Engineer: The target is a carrier domain-containing protein from Streptosporangiales.

Target sequence: MAQPGSFTLDDLKEVMRACAGVTDSVDLDSDIADITFTDLGYDSLAVLEMAAKLQNHLGVVIPDDVAEQLPTPRALAEYVNVRLAA

Starting nanobody, numbered sequentially along the chain: EVQLVESGGGLVQPGGSLTLSCAASGFTISPYAMAWYRQAPGKKRELVAGVFSGGGTFYMDSVKGRFTISRDNAKNSVYLQMNSLRAEDTAVYYCAALLSGGRYRLYWGQGTLVTVSS

This is the structural model for those sequences.
């Protein structure tokens, strides 16, 4: 069976821009993959909003307790791709 | 040839422990996310835990606090320590690698059976 398309860091950046975040002092177009969401200015509510948008748009399951374990954009994107590729 | 070989499955009593191993060959695991899935009879294959390329881990709620995933890039291997096993943990456990060759794909091992029964 064909798999859905891959989810990229650029795709995640669009979701991050759509979430109520946060600070305009961080350039999301830069290399942010390994900067924690906290250091990027996203609090826990913003991360849960981000996960909810991803679940609704992609049909992936991201329970709140799993979302808490995903501290960086890279971790979140890798998790999403594990779920989409399955 | 890319290959993942799981081992360490067996019969164990409720409350017992097992360590599963996953040896990779034909590629180096270090740049890739690795995960464990399981499939119980008559059920869909489900994600259990993962370890990211950078070393961080995550666990699904059903196993958090009981299972520990780890990677050893020098041995090209991934492990799943399973403690406080329950009957509902009975399943075939599969190691998976999230490989990229232009798009992400999961490569699967053949699985190792874990049976939790008294």
């Amino acid at each position: 069976m064909a798999q859905p398309g891959s989810f990229t860091l650029d795709d995640l950046k669009e979701v991050m821009r759509a979430c109520a975040g946060v600070t305009d002092s961080v350039d999301l177009d830069s290399d942010i993959a390994d900067i924690t969401f906290t250091d990027l200015g996203y609090d826990s509510l913003a991360v849960l909003e981000m996960a909810a948008k991803l679940q609704n748009h992609l049909g992936v399951v991201i329970p709140d307790d799993v979302a808490e374990q995903l501290p960086t954009p890279r971790a979140l994107a890798e998790y999403v791709n594990v779920r989409l590729a399955a | 040839e890319v290959q993942l070989v799981e081992s360490g499955g067996g019969l164990v009593q409720p409350g017992g422990s097992l360590t599963l191993s996953c040896a990779a060959s034909g590629f180096t695991i270090s740049p890739y996310a690795m995960a464990w899935y399981r499939q119980a009879p008559g059920k869909k294959r489900e994600l259990v835990a993962g370890v990211f390329s950078g070393g961080g881990t995550f666990y699904m709620d059903s196993v958090k606090g009981r299972f520990t995933i780890s990677r050893d890039n020098a041995k090209n291997s991934v492990y799943l320590q399973m403690n406080s096993l329950r009957a509902e943990d009975t399943a075939v456990y599969y190691c998976a690698a999230l490989l990229s060759g232009g798009r992400y794909r999961l490569y699967w091992g053949q699985g190792t059976l874990v049976t939790v029964s008294s």

Analyst: Every structure and outcome here comes from computed predictions of the interface, not from binding measurements.

Engineer: What does S53I, in the binder's CDR2, do?

Analyst: It is predicted to be severely damaging. Binder Ser53 hydrogen-bonds to target Glu78 through both its backbone and its side chain, whereas the isoleucine candidate has no reliable placement on the target. A likely reason is that a hydrocarbon cannot replace the hydroxyl as a partner for the carboxylate.

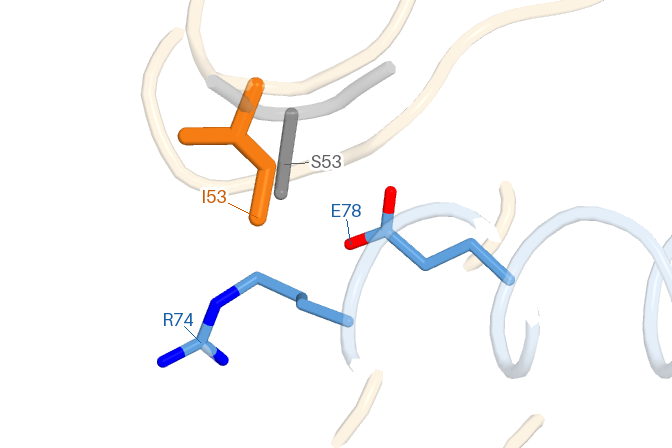
S53I is shown with the old side chain in gray, the new one in orange, and target Arg74 and Glu78 in blue. Dashes in these pictures mark polar contacts in a single prediction; the text counts only contacts that most of the models share.

Engineer: And L106D, in CDR3?

Analyst: This mutation is also predicted to be very damaging. Binder Leu106 rests against target Ala85, and with aspartate the complex cannot be modelled confidently. A charge held so close to the backbone may suit this spot poorly.

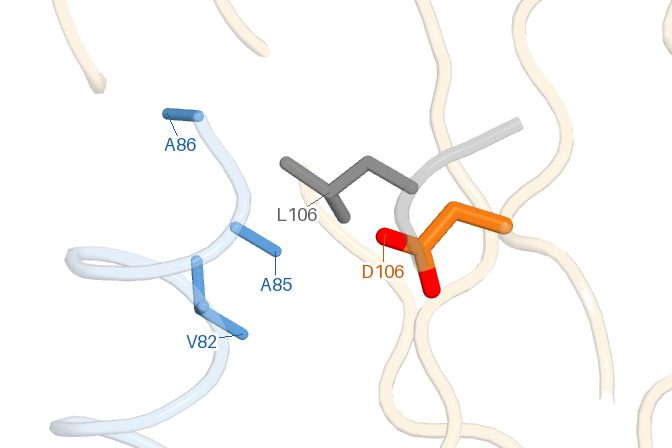
L106D is laid onto the earlier design's pose, near target Val82, Ala85 and Ala86.

Engineer: What about R105I and L106G together in that loop?

Analyst: The pair is predicted to be strongly damaging. Binder Arg105 has no stable target contact to lose, while glycine removes the side chain that meets target Ala85. No dependable binding arrangement emerges. Glycine may loosen the loop, but either mutation could be responsible.

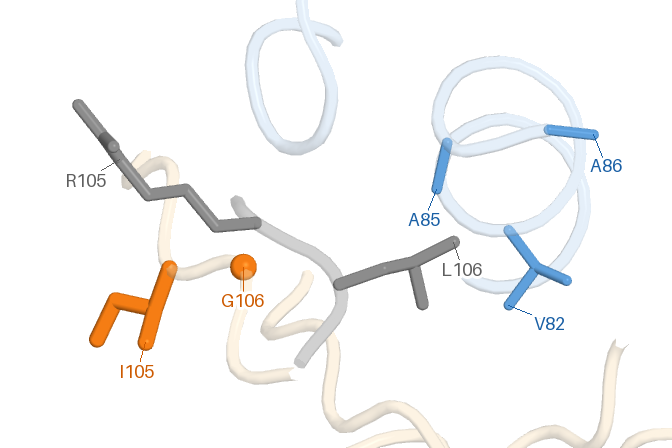
R105I and L106G appear with target Val82, Ala85 and Ala86.

Engineer: How does S53T fare in CDR2?

Analyst: Threonine is predicted to be damaging. It only grazes target Glu78, losing both of serine's hydrogen bonds, and binder Ala33 also loses contact with that glutamate. Threonine still has a hydroxyl, so its extra methyl group probably upsets the geometry those bonds need.

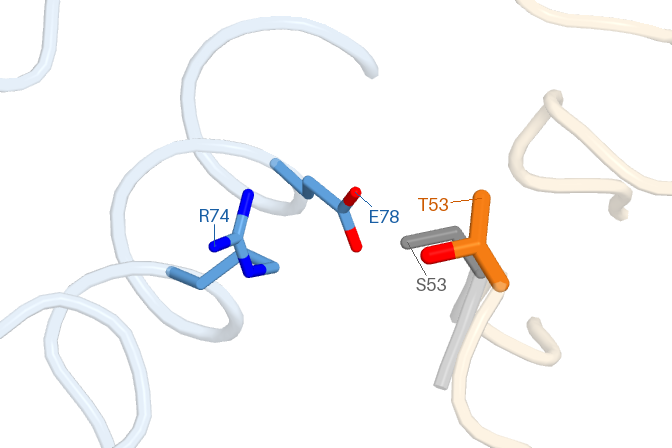
S53T is shown beside target Arg74 and Glu78.

Engineer: What happens next door with F52L?

Analyst: It is predicted to be advantageous, and this candidate becomes the parent sequence, on which further mutations are made. Binder Phe52 lies against target Leu70, Ala75, Glu78 and Tyr79, while leucine keeps only Ala75 and Glu78. Binder Ala33 and Leu47 also lose contact with target Glu78 and Val82, respectively. These losses do not explain the gain, though a smaller, nonaromatic side chain may sit more comfortably against the helix.

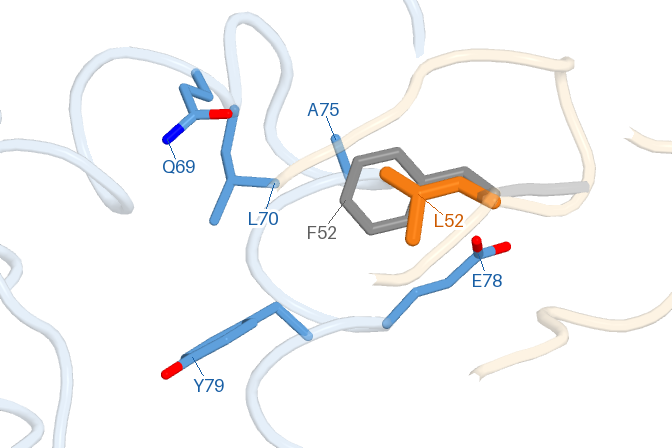
F52L is shown among target Gln69, Leu70, Ala75, Glu78 and Tyr79.

Engineer: Suppose Y59F in CDR2 is combined with R105K in CDR3?

Analyst: That combination is predicted to be damaging. Binder position 59 keeps its backbone hydrogen bond to target Gln69. Lysine gives up arginine's faint touch on target Ala85, and binder Tyr37 stops packing against target Val82. Both mutations are conservative, and their effects cannot be separated.

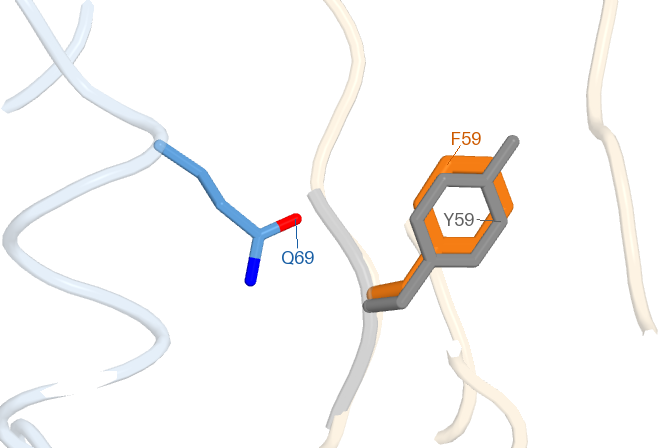
Y59F appears next to target Gln69.

Engineer: What does L52W do in CDR2?

Analyst: Tryptophan is predicted to be highly damaging. It reaches target Leu70 and Tyr79 as well as Ala75 and Glu78, but binder Leu47 parts from target Arg83, and binder Phe58 from target Leu70. The bulky ring may gain its contacts at its neighbours' expense.

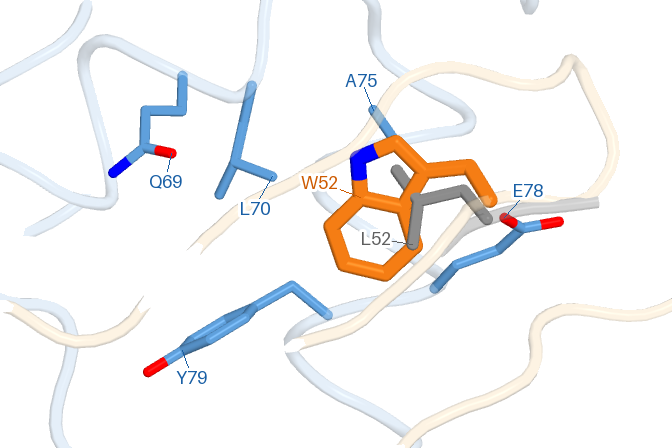
L52W is shown with target Gln69, Leu70, Ala75, Glu78 and Tyr79.

Engineer: And the CDR3 pair R103T and Y104R?

Analyst: Together they are predicted to be severely damaging, leaving the binder's placement uncertain. In the parent sequence, Arg103 just brushes target Gly5 and Ser6. Binder Tyr104 lies against target Gly5 and Asn81 and shares a backbone-to-backbone hydrogen bond with Gly5. Losing the aromatic ring is a plausible cause, although this candidate does not isolate it.

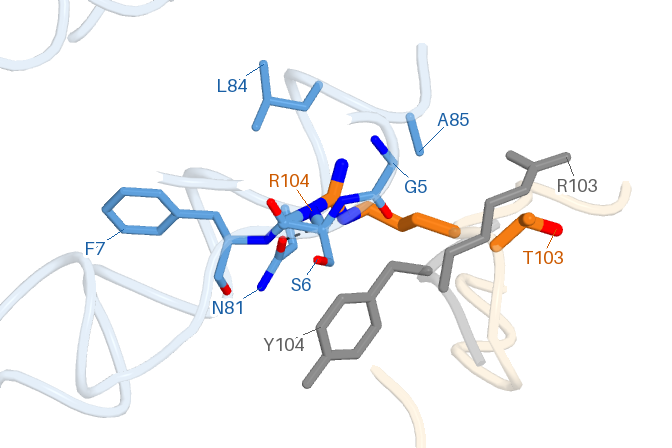
R103T and Y104R appear with target residues including Gly5, Ser6 and Asn81.

Engineer: How about S53N, back in CDR2?

Analyst: This candidate is predicted to be very damaging. The backbone hydrogen bond to target Glu78 survives, but the side-chain bond does not. Binder Leu47 and Met60 also lose their packing against target Arg83 and Pro63, respectively. Polarity alone seems insufficient if the donor is not positioned to meet the carboxylate.

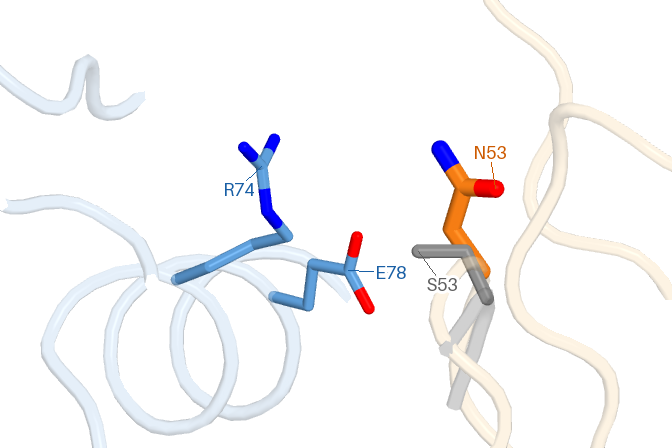
S53N is shown near target Arg74 and Glu78.

Engineer: What comes of G56I in the same loop?

Analyst: Isoleucine is predicted to be advantageous, and G56I joins F52L in the parent sequence. Glycine makes no lasting target contact, whereas isoleucine settles against target Leu70 and Pro71. The binder shifts: its Ala33, Tyr37 and Leu47 gain packing against target Glu78, Ala85 and Val82, respectively. Meanwhile, its Tyr37 loses packing against target Val82, and its Phe58 leaves target Gln69 and Leu70. Covering a nonpolar patch of the target's loop probably helps, and the shift may contribute.

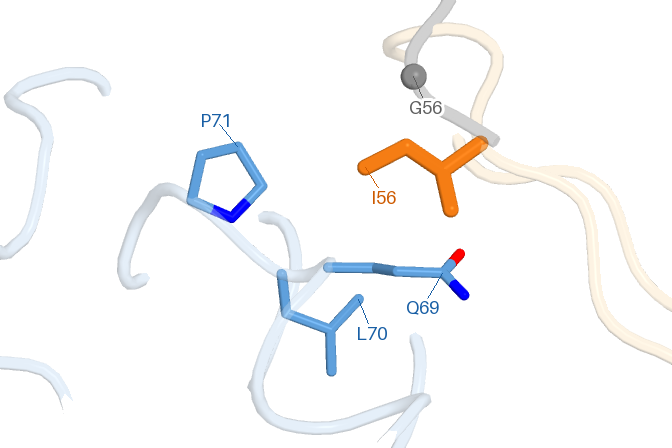
G56I is shown beside target Gln69, Leu70 and Pro71.

Engineer: What is the effect of L106A in CDR3?

Analyst: It is predicted to be tolerated, with essentially no change, so the parent sequence stays as it is. Alanine loses leucine's contact with target Ala85, and binder Leu98 and Tyr104 lose theirs with target Glu78 and Ala77, respectively. Leucine's packing therefore looks dispensable in this background.

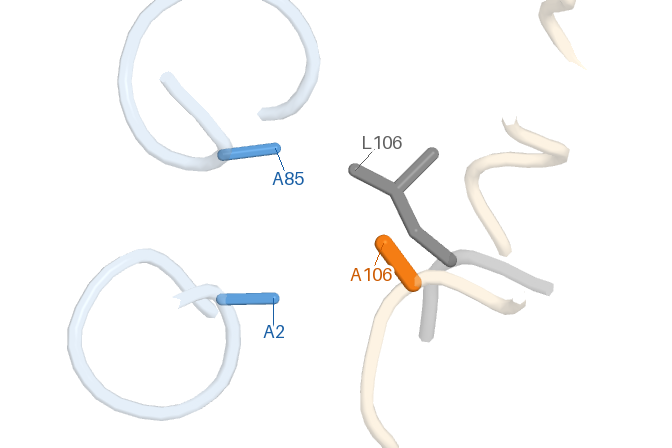
L106A appears with target Ala2 and Ala85.

Engineer: And G102S with L106E, both in CDR3?

Analyst: The pair is predicted to be advantageous, and both enter the parent sequence. Serine lightly touches target Thr8 and Leu9 where glycine has no consistent contact, while glutamate only skims target Ala85, which leucine packs against. Elsewhere, binder Ala35 meets target Val82, binder Ser100 meets target Ala77, and binder Arg45 hydrogen-bonds to the backbone of target Ala85. Binder Leu47, Leu98 and Tyr104 lose contact with target Arg83, Glu78 and Ala77, respectively. The benefit may come from this rearrangement, and neither mutation can take sole credit.

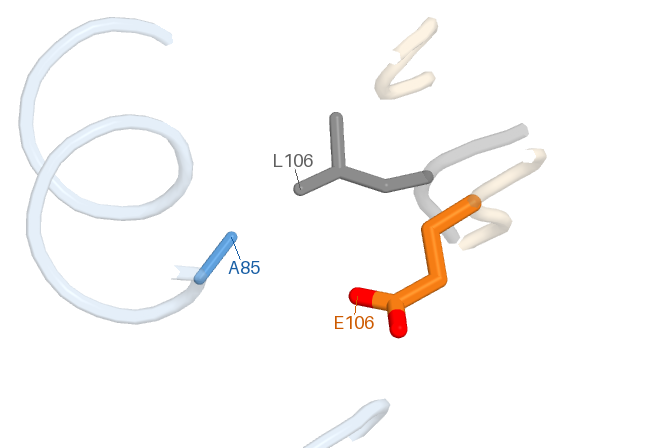
L106E is shown next to target Ala85.

Engineer: What does A35Y do in CDR1?

Analyst: It is predicted to be strongly damaging. The methyl group of binder Ala35 sits against target Val82, and with tyrosine no convincing complex forms in the model. There is probably too little room for a ring.

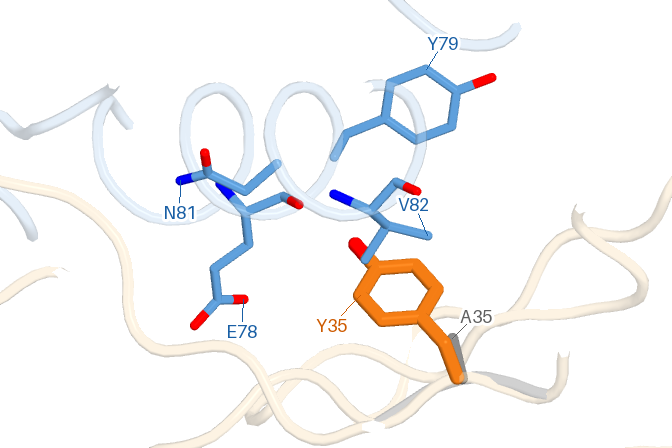
A35Y is laid onto the earlier design's pose, with target Glu78, Tyr79, Asn81 and Val82.

Engineer: How do S53R and F58W fare together in CDR2?

Analyst: They are predicted to be highly damaging. Tryptophan keeps phenylalanine's contacts with target Tyr79 and Val82. Arginine lies against target Arg74 and Glu78, but loses both hydrogen bonds to Glu78 and brings its positive charge close to that of Arg74. This makes S53R the likelier cause, without clearing F58W.

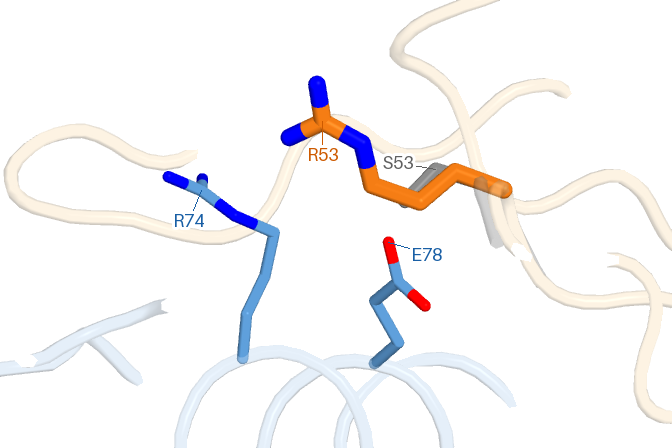
S53R appears beside target Arg74 and Glu78.

Engineer: What about S53H?

Analyst: Histidine is predicted to be tolerated, about level with serine, which stays in the parent sequence. It keeps both the backbone and side-chain hydrogen bonds to target Glu78, and rests against that residue and target Arg74. This suggests that preserving the bonds matters more here than being small.

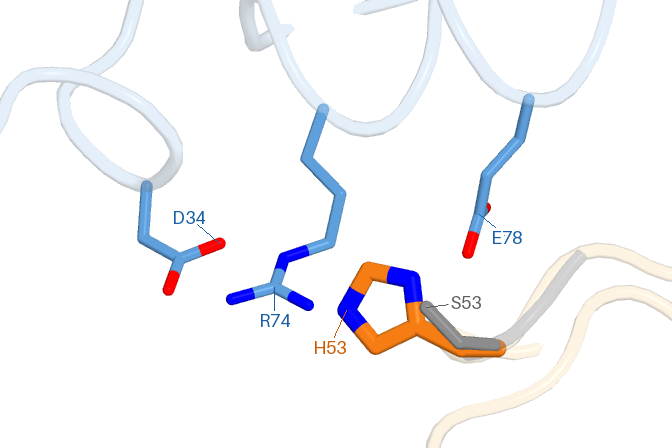
S53H is shown with target Asp34, Arg74 and Glu78.

Engineer: And L52Y in CDR2 with Y104Q in CDR3?

Analyst: This combination is predicted to be severely damaging. In the parent sequence, Leu52 contacts target Ala75 and Glu78, and binder Tyr104 contacts target Gly5 and Asn81. The candidate cannot be placed with confidence. Restoring a ring at 52 and removing one at 104 could each hurt, but their shares are unknown.

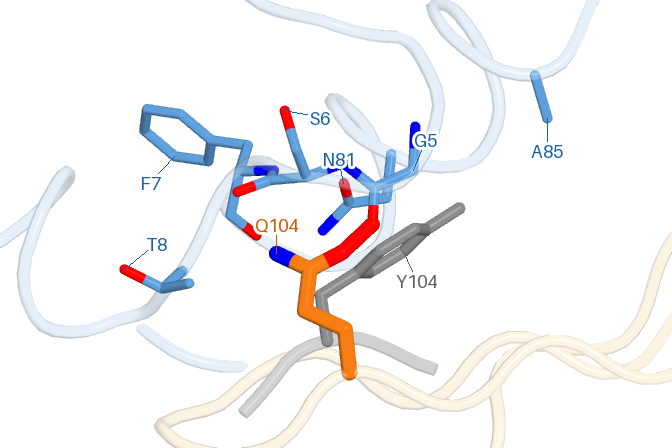
Y104Q appears with target residues including Gly5, Ser6 and Asn81.

Engineer: Which candidate comes out best overall?

Analyst: The one carrying F52L, G56I, G102S and L106E. Together these mutations are predicted to be strongly advantageous over the start, and the interface is modelled with confidence.

Its sequence is: EVQLVESGGGLVQPGGSLTLSCAASGFTISPYAMAWYRQAPGKKRELVAGVLSGGITFYMDSVKGRFTISRDNAKNSVYLQMNSLRAEDTAVYYCAALLSGSRYREYWGQGTLVTVSS

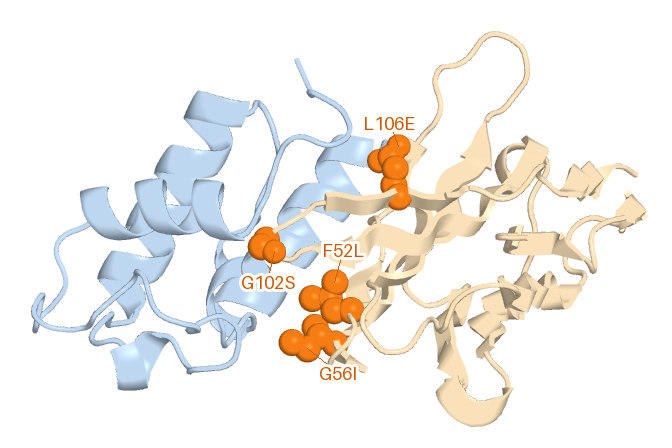
The whole final complex shows the target in pale blue and the binder in pale orange, with side chains that differ from the start as orange spheres.

Engineer: So what does this target want from a binder?

Analyst: The predictions favor a largely nonpolar surface along the target helix from Ala75 to Ala85, with a few well-placed hydrogen bonds. Binder position 53 does best with serine or histidine, which bond to target Glu78 through both backbone and side chain. Leucine is preferred at 52, against target Ala75 and Glu78. A hydrophobic isoleucine suits 56, over target Pro71, and a small alanine suits 35, against target Val82.

Binder Tyr37, Leu47, Phe58 and Leu98 also surround target Val82. Hydrogen bonds link binder Arg45, Ser100 and Gly101 to target Ala85, Asn81 and Leu9, respectively. Binder Tyr104 looks worth keeping, though that evidence comes only from paired mutations. Position 106 accepts alanine, or glutamate alongside Ser102, in the later backgrounds, while aspartate, or glycine alongside Ile105, fares badly in the starting one.

The predictions disfavor aromatic bulk at binder positions 35 and 52, and any side chain at 53 that gives up the hydrogen bond to target Glu78.